Designing an antibody against egg cell-secreted protein 1.4

We start with an antibody Fv whose heavy and light loops sit against helices and adjoining loops of the target, egg cell-secreted protein 1.4 from Arabidopsis thaliana. Every structure and binding outcome here is computed, not measured.

The target sequence: RDLPAESSTNIAARLQSGGLMECWNALYELKSCTNEIVLFFLNGETKLGVSCCESVDIITTNCWPAMLTSLGFTPEEANVLRGFCQNPNSGDSSPAPSPKIV

The starting design: VH: EVQLVQSGAEVKKPGASVKVSCKASGYSDSIRAIHWVRQAPGQGLEWIGGINTVPGKIKYRQKFQGRVTMTADTSTSTVYMELSSLRSEDTAVYYCARDHNDDDDDEVGVGFVVWGQGTLVTVSS VL: DVQVTQSPSSLSASVGDRVTITCRSSQSPGFFGFLGFPSWYLHKPGKAPQLLIYETSKRASGVPDRFSGSGSGTDFTLTISSLQPEDFATYYCMQTDLHRLTFGQGTKVEIK

Structure prediction before any mutation:
């Protein structure tokens, strides 16, 4: 399966050279942690598994960060998810909290 | 072990507002996520919205957007739900609920384990 | 918005009967959809709802083993293998996605 190219030569060559398979596998792996992601955003859970965060990292780093928004995340939610997965166990790099509304 | 204790029943006129409190007892220092669910007489359960003070995210069902406000006071472990511009169809029992027990790491996924006792709000002229 | 439809809306049954209640979401999620796994609740008048099943098939603490859940995709079921007198109540499924929680309309289980 081929994706439409924004810059047709570079993107098409990249995807056909095997990057598309990695991105597609990451998307399928992300689906397997659906419940963890729902809990993360609805209830503030901090229990995203390593494989779930690896998929987020692959998508946002090696594919197109906008792929998360195409799955239904808002841009803010995608940024929160990426930020959490970069430093899930750091004592000082908790996921960026949503703004408090008082 | 966590318990949720809600404020008492309220009688309101159409057009007024009501603010229901939900106090967590047994918490040490945090209200993770509290959701509000109501049931009108003869009707099913209806989710109103939820507030997560860590990381401070609030979500409202679109039906209530603009009429509902949820706030939290972490110093008293209390969450509030305020519903404005009340109508007779807002007559219902309002519940707060939470899907985790902080006292152990046994997770209940997306499922409400702890419920408040319910608060009857009656809107009548 | 997502609708969650339970079937049947009501049923009459006797103690000892096997009861099956189904729950269907009216929307498929987008490309993958982040449709969380459903939970099931028992509700009696004057009491708070009680969690029975979460994550499709996991029984909540203290819930008898006669209650079981199954399903996948948009179609899920709650089964009571042998109905007991305390099981006459209204049952709700609840579905989640990234942004909202949605209860089914309820299934009232009445004594025959």
């Amino acid at each position: 399966r081929d994706l439409p190219a924004e810059s047709s030569t570079n993107i098409a060559a990249r995807l056909q050279s095997g990057g598309l398979m990695e991105c597609w596998n990451a998307l399928y792996e992300l689906k397997s942690c659906t419940n963890e992601i729902v809990l993360f955003f609805l209830n503030g859970e901090t229990k995203l598994g390593v494989s779930c965060c690896e998929s987020v990292d692959i998508i946002t780093t090696n594919c197109w960060p906008a792929m998360l928004t195409s799955l239904g995340f808002t841009p803010e939610e995608a940024n929160v998810l990426r930020g959490f997965c970069q430093n899930p166990n750091s004592g000082d790099s908790s996921p960026a909290p949503s703004p408090k509304i008082v | 072990e966590v318990q949720l204790v809600q404020s008492g029943a309220e009688v309101k006129k159409p057009g007024a507002s009501v603010k229901v409190s939900c106090k967590a007892s047994g918490y040490s220092d945090s209200i993770r996520a509290i959701h509000w669910v109501r049931q009108a007489p003869g009707q099913g359960l209806e989710w109103i919205g939820g507030i997560n003070t860590v990381p401070g995210k609030i979500k409202y069902r679109q039906k209530f957007q603009g009429r509902v406000t949820m706030t939290a006071d972490t110093s008293t472990s209390t969450v509030y739900m305020e519903l404005s511009s009340l109508r007779s169809e807002d007559t219902a029992v309002y519940y707060c609920a939470r899907d985790h027990n902080d006292d152990d790491d046994d997770e209940v996924g997306v499922g409400f384990v702890v419920w408040g006792q319910g608060t009857l709000v009656t809107v009548s002229s | 918005d997502v609708q969650v439809t339970q079937s049947p809306s009501s049923l009459s049954a006797s103690v000892g009967d096997r009861v099956t209640i189904t729950c269907r979401s009216s929307q498929s999620p987008g490309f993958f959809g982040f449709l969380g796994f459903p939970s099931w609740y028992l509700h009696k008048p004057g009491k708070a709802p009680q969690l029975l099943i979460y994550e499709t098939s996991k029984r909540a603490s203290g819930v008898p083993d006669r209650f079981s859940g199954s399903g996948s995709g948009t179609d899920f079921t709650l089964t009571i293998s042998s109905l007991q007198p305390e099981d006459f109540a209204t049952y709700y499924c609840m579905q989640t996605d990234l942004h909202r929680l949605t209860f089914g309309q309820g299934t009232k289980v009445e004594i025959k």

Numbering runs sequentially along each chain, without an antibody scheme. Antibody residues are labelled heavy or light, and unlabelled ones belong to the target. Heavy H35, heavy N52 and heavy D99 hydrogen-bond to N43, while heavy K59 forms a salt bridge with E77. The light chain covers a largely hydrophobic patch that includes I37, V38, L71 and F73.

We begin with light F34L + light L98I + light H99S. The phenylalanine rests on L30, T34, I37, L71 and F73, the leucine meets V38 and F73, and the histidine hydrogen-bonds to E77. This variant's predicted affinity is lower than the starting design's. No reliable pose emerges, so we cannot trace the loss to any contact.

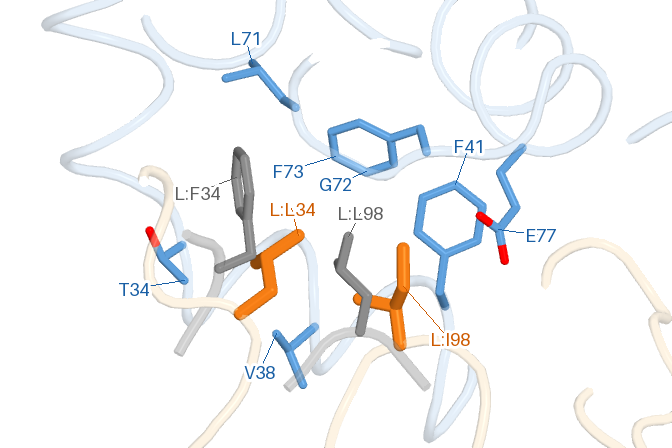
Light F34L + light L98I near target T34, V38 and F73, with old side chains gray, new ones orange and target residues blue. Each close-up shows one of several predicted models, with close polar atoms joined by dashes; the text follows the consensus of the predictions, so the two can differ.

Next is heavy H100L + light F32A + light F34L. Heavy H100 has no lasting contact, light F32 grazes K31 and L71, and light F34 occupies the hydrophobic patch. The combination appears to impair modelled binding. Again the pose is too uncertain to say why.

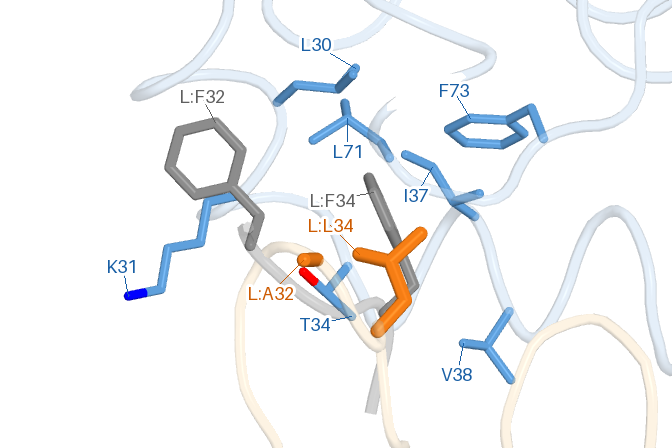
Light F34L + light F32A near target K31, T34 and L71.

Heavy S30T + light F34L pairs that same phenylalanine edit with a change to a serine that makes no steady contact. Introducing them is expected to leave binding about the same. In a shifted pose, the leucine still reaches T34, I37 and F73, suggesting that light F34L alone need not explain the earlier losses.

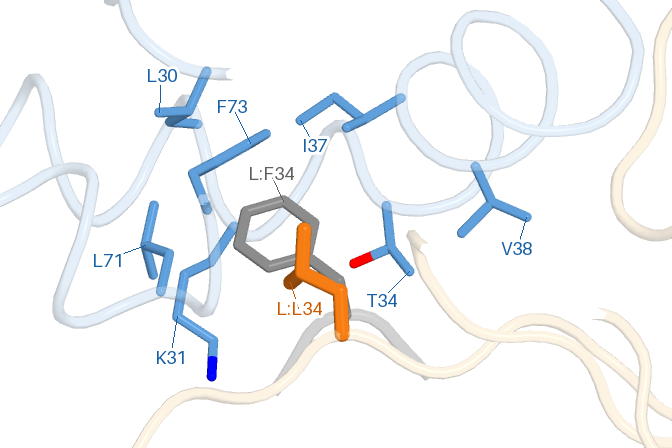
Light F34L near target T34, I37 and F73.

In heavy I58L + light F32V, the old isoleucine skims I101, and the phenylalanine skims K31 and L71. The prediction shows no real departure from the starting design. The new pose is uncertain, but neither original residue had much contact to lose.

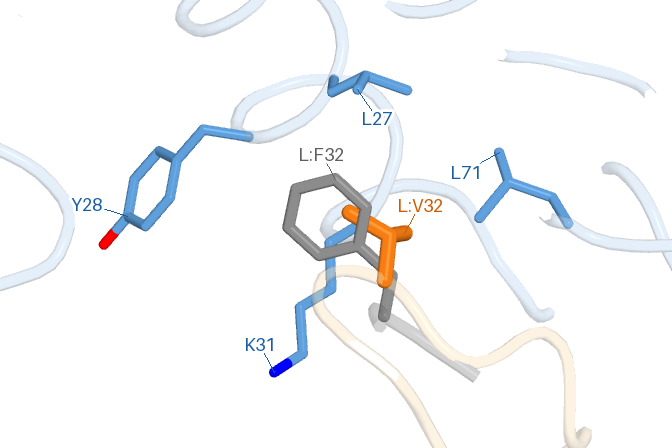
Light F32V near target L27, K31 and L71.

Heavy A33S + heavy N52Y changes residues that lie against N43, with the asparagine also bonding to its backbone. Computed affinity comes out lower. There is no dependable pose to inspect, though tyrosine may be too bulky to reproduce that hydrogen bond.

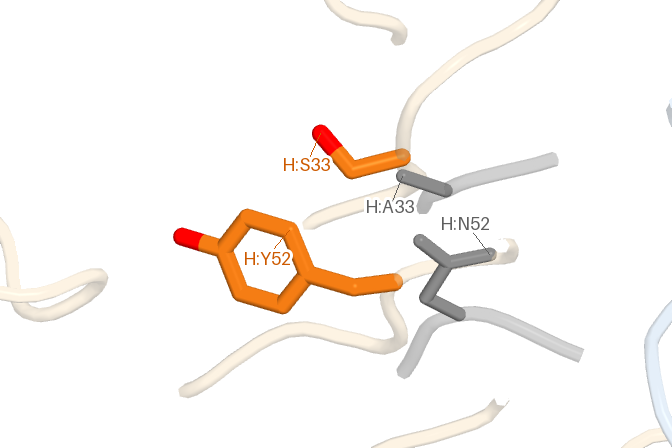
Heavy A33S + heavy N52Y, with the old binder laid onto the new pose and no target residue close enough to draw.

Now consider heavy K57M, at a lysine that only brushes F41. This edit appears to improve predicted binding. Methionine settles against F41, E76 and V80, and heavy H35 gains a hydrogen bond to the L42 backbone. A flexible, uncharged side chain probably suits the nonpolar surface of F41 and V80 better than lysine does. We carry this forward as the best design so far.

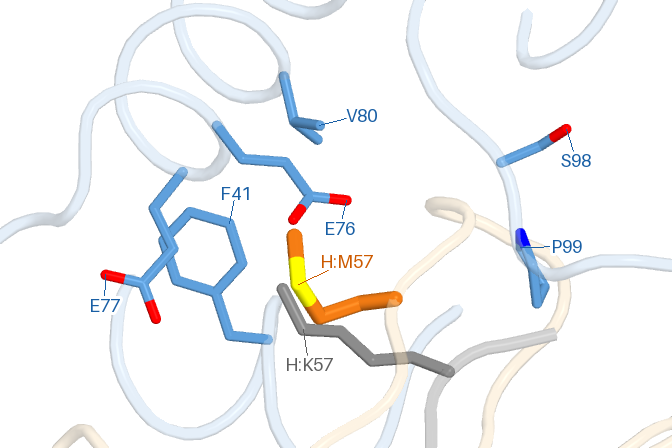
Heavy K57M near target F41, E76 and V80.

On that background comes heavy R32K + light L98I. The arginine grazes N43, G44 and E45, and the leucine now lies against F41 and F73. Introducing the pair is predicted to leave binding essentially intact. The pose shifts and isoleucine meets V38 and F73. Both edits preserve side-chain character, which may explain the tolerance, but neither is kept.

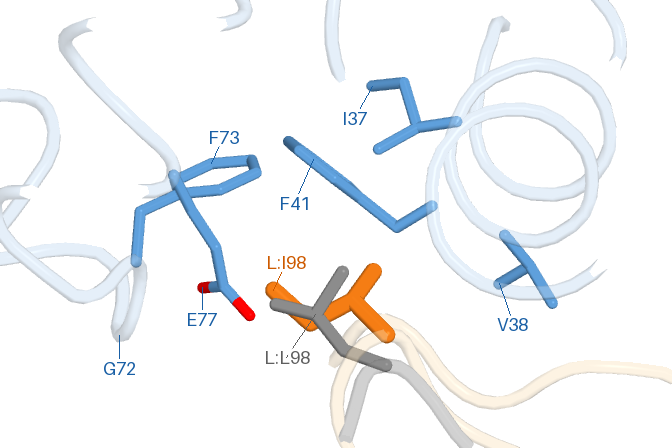
Light L98I near target V38, F41 and F73.

Take heavy S30R + heavy G56Q + light F34N. The serine has no steady partner, the glycine skims P97 and S98, and the phenylalanine now only brushes T34. The prediction is a probable decline from the best design so far. Glutamine bonds to S93, but the pose moves and heavy N52 loses its bond to the F41 backbone, possibly a poor trade.

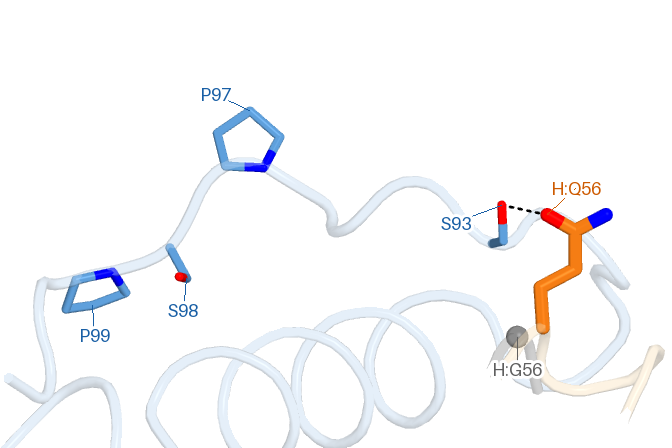
Heavy G56Q near target S93, P97 and S98.

Heavy V108Y replaces a valine in faint contact with N35 and L39. The variant's computed affinity is probably lower. Tyrosine merely grazes N43 and the antibody shifts, so the larger ring may disturb the fit without finding a useful surface.

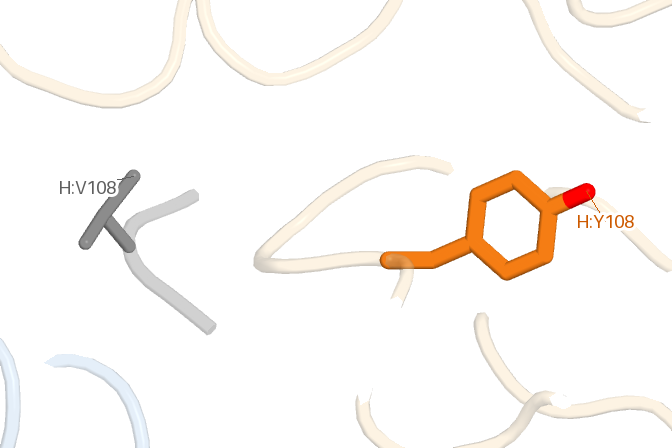
Heavy V108Y, with the old binder laid onto the new pose and no target residue close enough to draw.

Light F32V now comes alone, at a ring that currently rests on K31 and L71. It appears to have little effect on modelled binding. Valine retains L71 as the pose adjusts, suggesting that the ring is dispensable. The best design so far stays unchanged.

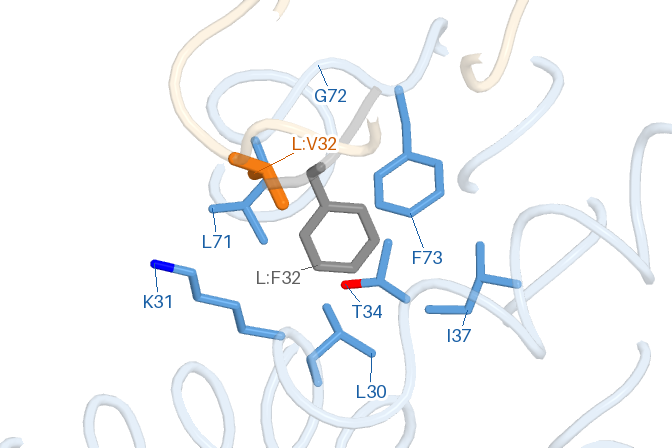
Light F32V near target K31 and L71.

Next is heavy R32N + heavy N52L + light L98Y. The arginine skims N43 through E45, the asparagine bonds to the F41 backbone, and the leucine touches F41 and F73. Introducing these edits is expected to lower binding. In the shifted pose, tyrosine packs broadly and bonds to the G72 backbone. However, the heavy L52 side chain, now against L42 and N43, cannot hydrogen-bond, which may outweigh that gain.

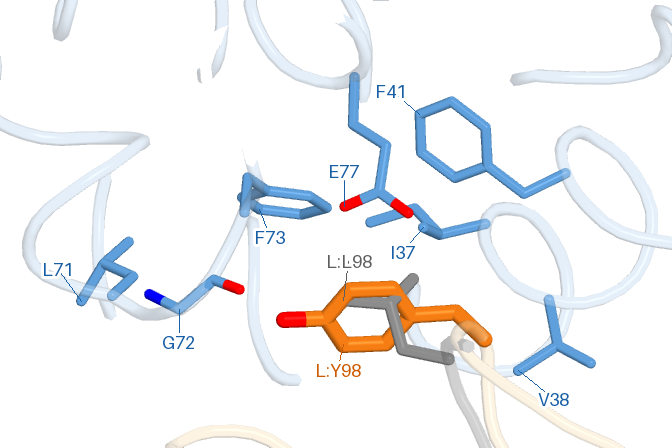
Light L98Y near target F41, G72 and F73.

Heavy R32N + heavy V54Y alters residues that lightly touch the loop around G44 and E45. Predicted affinity shows no real change, and the pair is not kept. Tyrosine reaches T46, P95 and S98, but the pose moves and heavy H35 loses its bond to L42. The gains and losses may cancel.

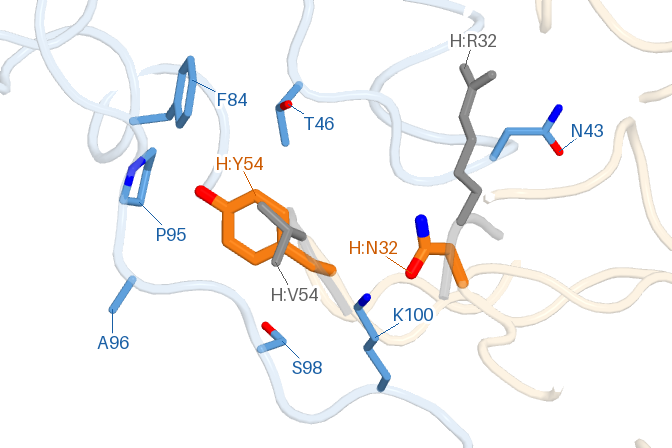
Heavy R32N + heavy V54Y near target N43, T46, P95 and S98.

Heavy D105S replaces an aspartate that forms a salt bridge with K47. Computed affinity seems about the same, so the aspartate stays. Serine finds no lasting partner in the shifted pose. Either the bridge contributes little, or new contacts around P95 and S98 compensate.

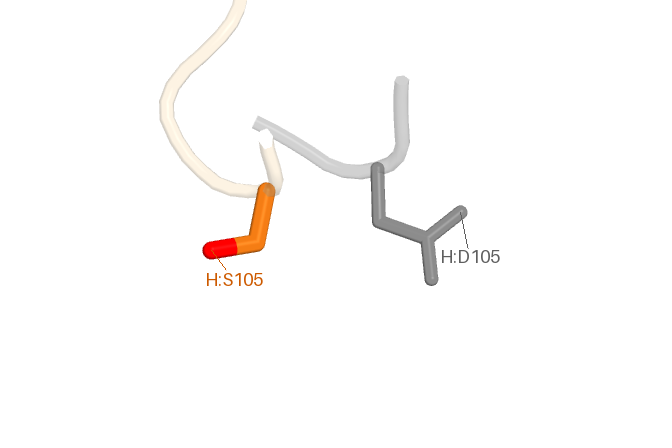
Heavy D105S, with the old binder laid onto the new pose and no target residue close enough to draw.

Consider heavy R32Q + heavy H35N + light R100Y. Heavy H35 lies against L42 and bonds to its backbone, while heavy R32 grazes N43 through E45 and light R100 grazes L42. Together the edits appear to impair predicted binding severely. Glutamine bonds to the backbone of N43 and G44, but the other new residues make no steady contact, and heavy A33 and heavy D99 lose N43. A loosened hold on this helix end is a plausible cause.

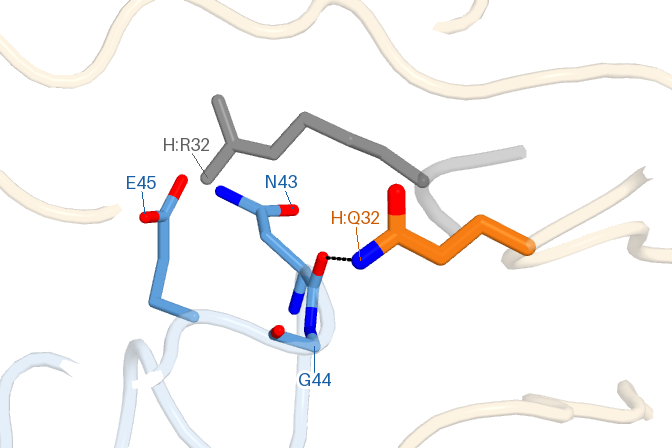
Heavy R32Q near target N43, G44 and E45.

Heavy H35I + heavy N52Y + light F37Q replaces the backbone partners of L42 and F41, along with a ring resting on N35. Introducing them is predicted to weaken binding. Isoleucine has no lasting contact, tyrosine lies against L42 and N43, and glutamine hardly reaches N35. Packing apparently cannot replace the lost hydrogen bonds.

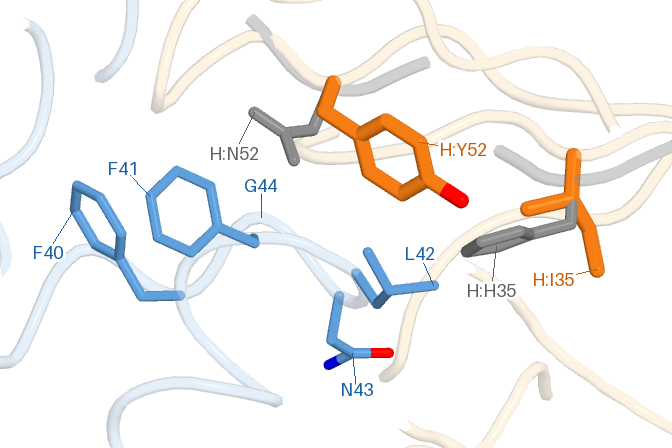
Heavy H35I + heavy N52Y near target F41, L42 and N43.

In heavy V54T + heavy K59A, the old valine brushes G44 and E45, while the lysine lies along L42 and pairs with E77. The computed result is a likely decline. Threonine bonds to the G44 backbone in a shifted pose, but alanine loses the lysine's packing and salt bridge, which may matter more.

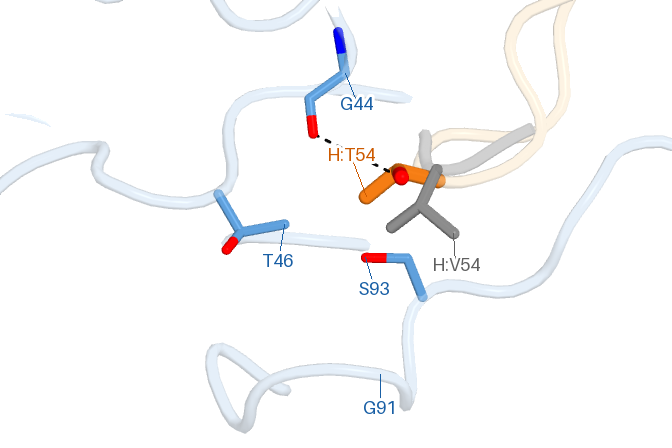
Heavy V54T near target G44, T46 and S93.

Heavy H35L + light G30N changes the histidine holding L42 and a glycine with no steady contact. Predicted affinity is far lower. No trustworthy pose is available to explain it, although every variant replacing heavy H35 has fared worse, always alongside other edits.

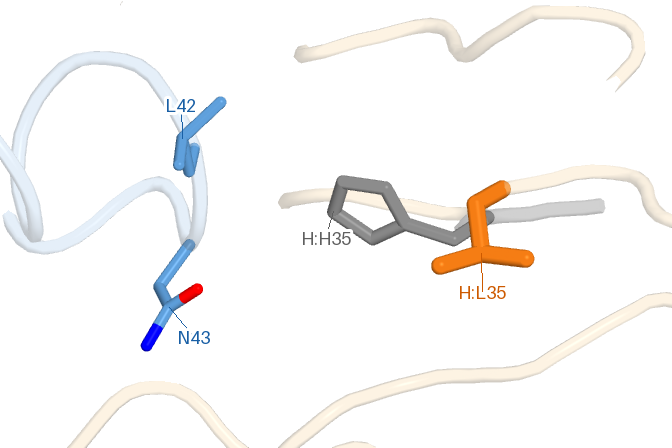
Heavy H35L near target L42 and N43.

Still building on heavy K57M alone, we have heavy P55I + light F32A. The proline touches F40, G44 and V80, and the phenylalanine touches K31 and L71. The pair appears to improve modelled binding and is carried forward. Isoleucine lies against F40, F41 and V80, while alanine only grazes the ring's former partners. Better hydrophobic coverage around F41 is a likely reason, though neither edit is tested alone.

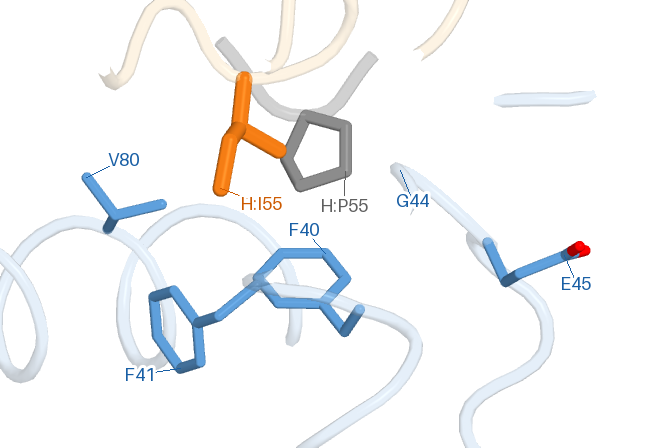
Heavy P55I near target F40, F41 and V80.

To that we add heavy D99F + heavy V108S + light L35F. The aspartate bonds to N43 but sits near the like charge of E45, the valine has no steady contact, and the leucine skims T34. Introducing these edits is expected to raise binding slightly, and they are kept. Heavy F99 rests on L42 and N43, heavy S108 bonds to E45, and light F35 covers T34, I37, V38 and F73. Reduced repulsion and added packing may narrowly outweigh the hydrogen bonds to N43 lost from heavy D99 and heavy H35.

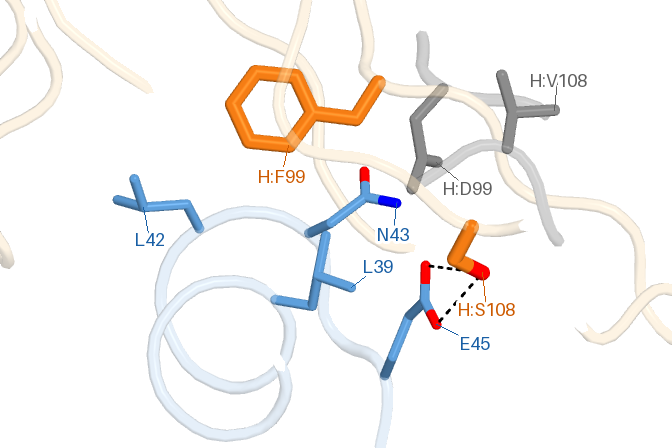
Heavy D99F + heavy V108S near target L42, N43 and E45.

The overall best design carries heavy P55I + heavy K57M + heavy D99F + heavy V108S + light F32A + light L35F. Its predicted binding is far better than the starting design's, and its modelled interface is moderately confident.

The final sequence: VH: EVQLVQSGAEVKKPGASVKVSCKASGYSDSIRAIHWVRQAPGQGLEWIGGINTVIGMIKYRQKFQGRVTMTADTSTSTVYMELSSLRSEDTAVYYCARFHNDDDDDESGVGFVVWGQGTLVTVSS VL: DVQVTQSPSSLSASVGDRVTITCRSSQSPGFAGFFGFPSWYLHKPGKAPQLLIYETSKRASGVPDRFSGSGSGTDFTLTISSLQPEDFATYYCMQTDLHRLTFGQGTKVEIK

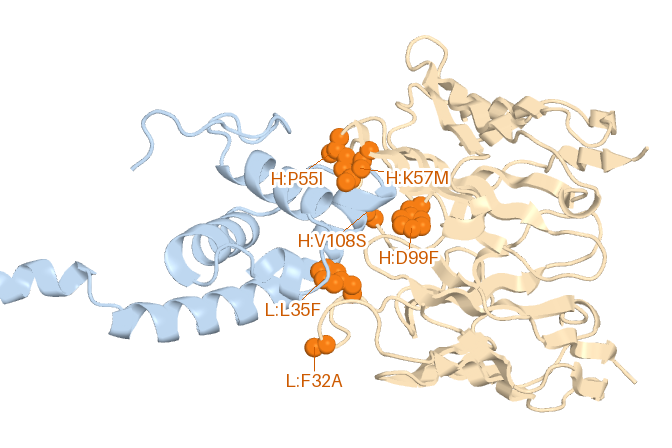
The final complex, with the target pale blue, the binder pale orange and side chains that differ from the start as orange spheres.

So what does this target want? The predictions favor hydrophobic side chains against F40, F41 and V80, supplied by heavy I55 and heavy M57, with only the methionine shown to help on its own. They favor keeping heavy H35 and heavy N52 as polar partners for the backbone from F40 to L42, and probably heavy K59 as a positive charge beside E77. More tentatively, they favor an aromatic light F35 on the patch around V38 and F73, with uncharged heavy F99 and small, polar heavy S108 near L42 through E45.

The ring of light F32 and the charge of heavy D105 look dispensable, and extra contacts with the target's C-terminal tail bring no evident gain. The predictions argue against trading the backbone hydrogen bonds for hydrophobic bulk and, less firmly, against a large ring at heavy position 108.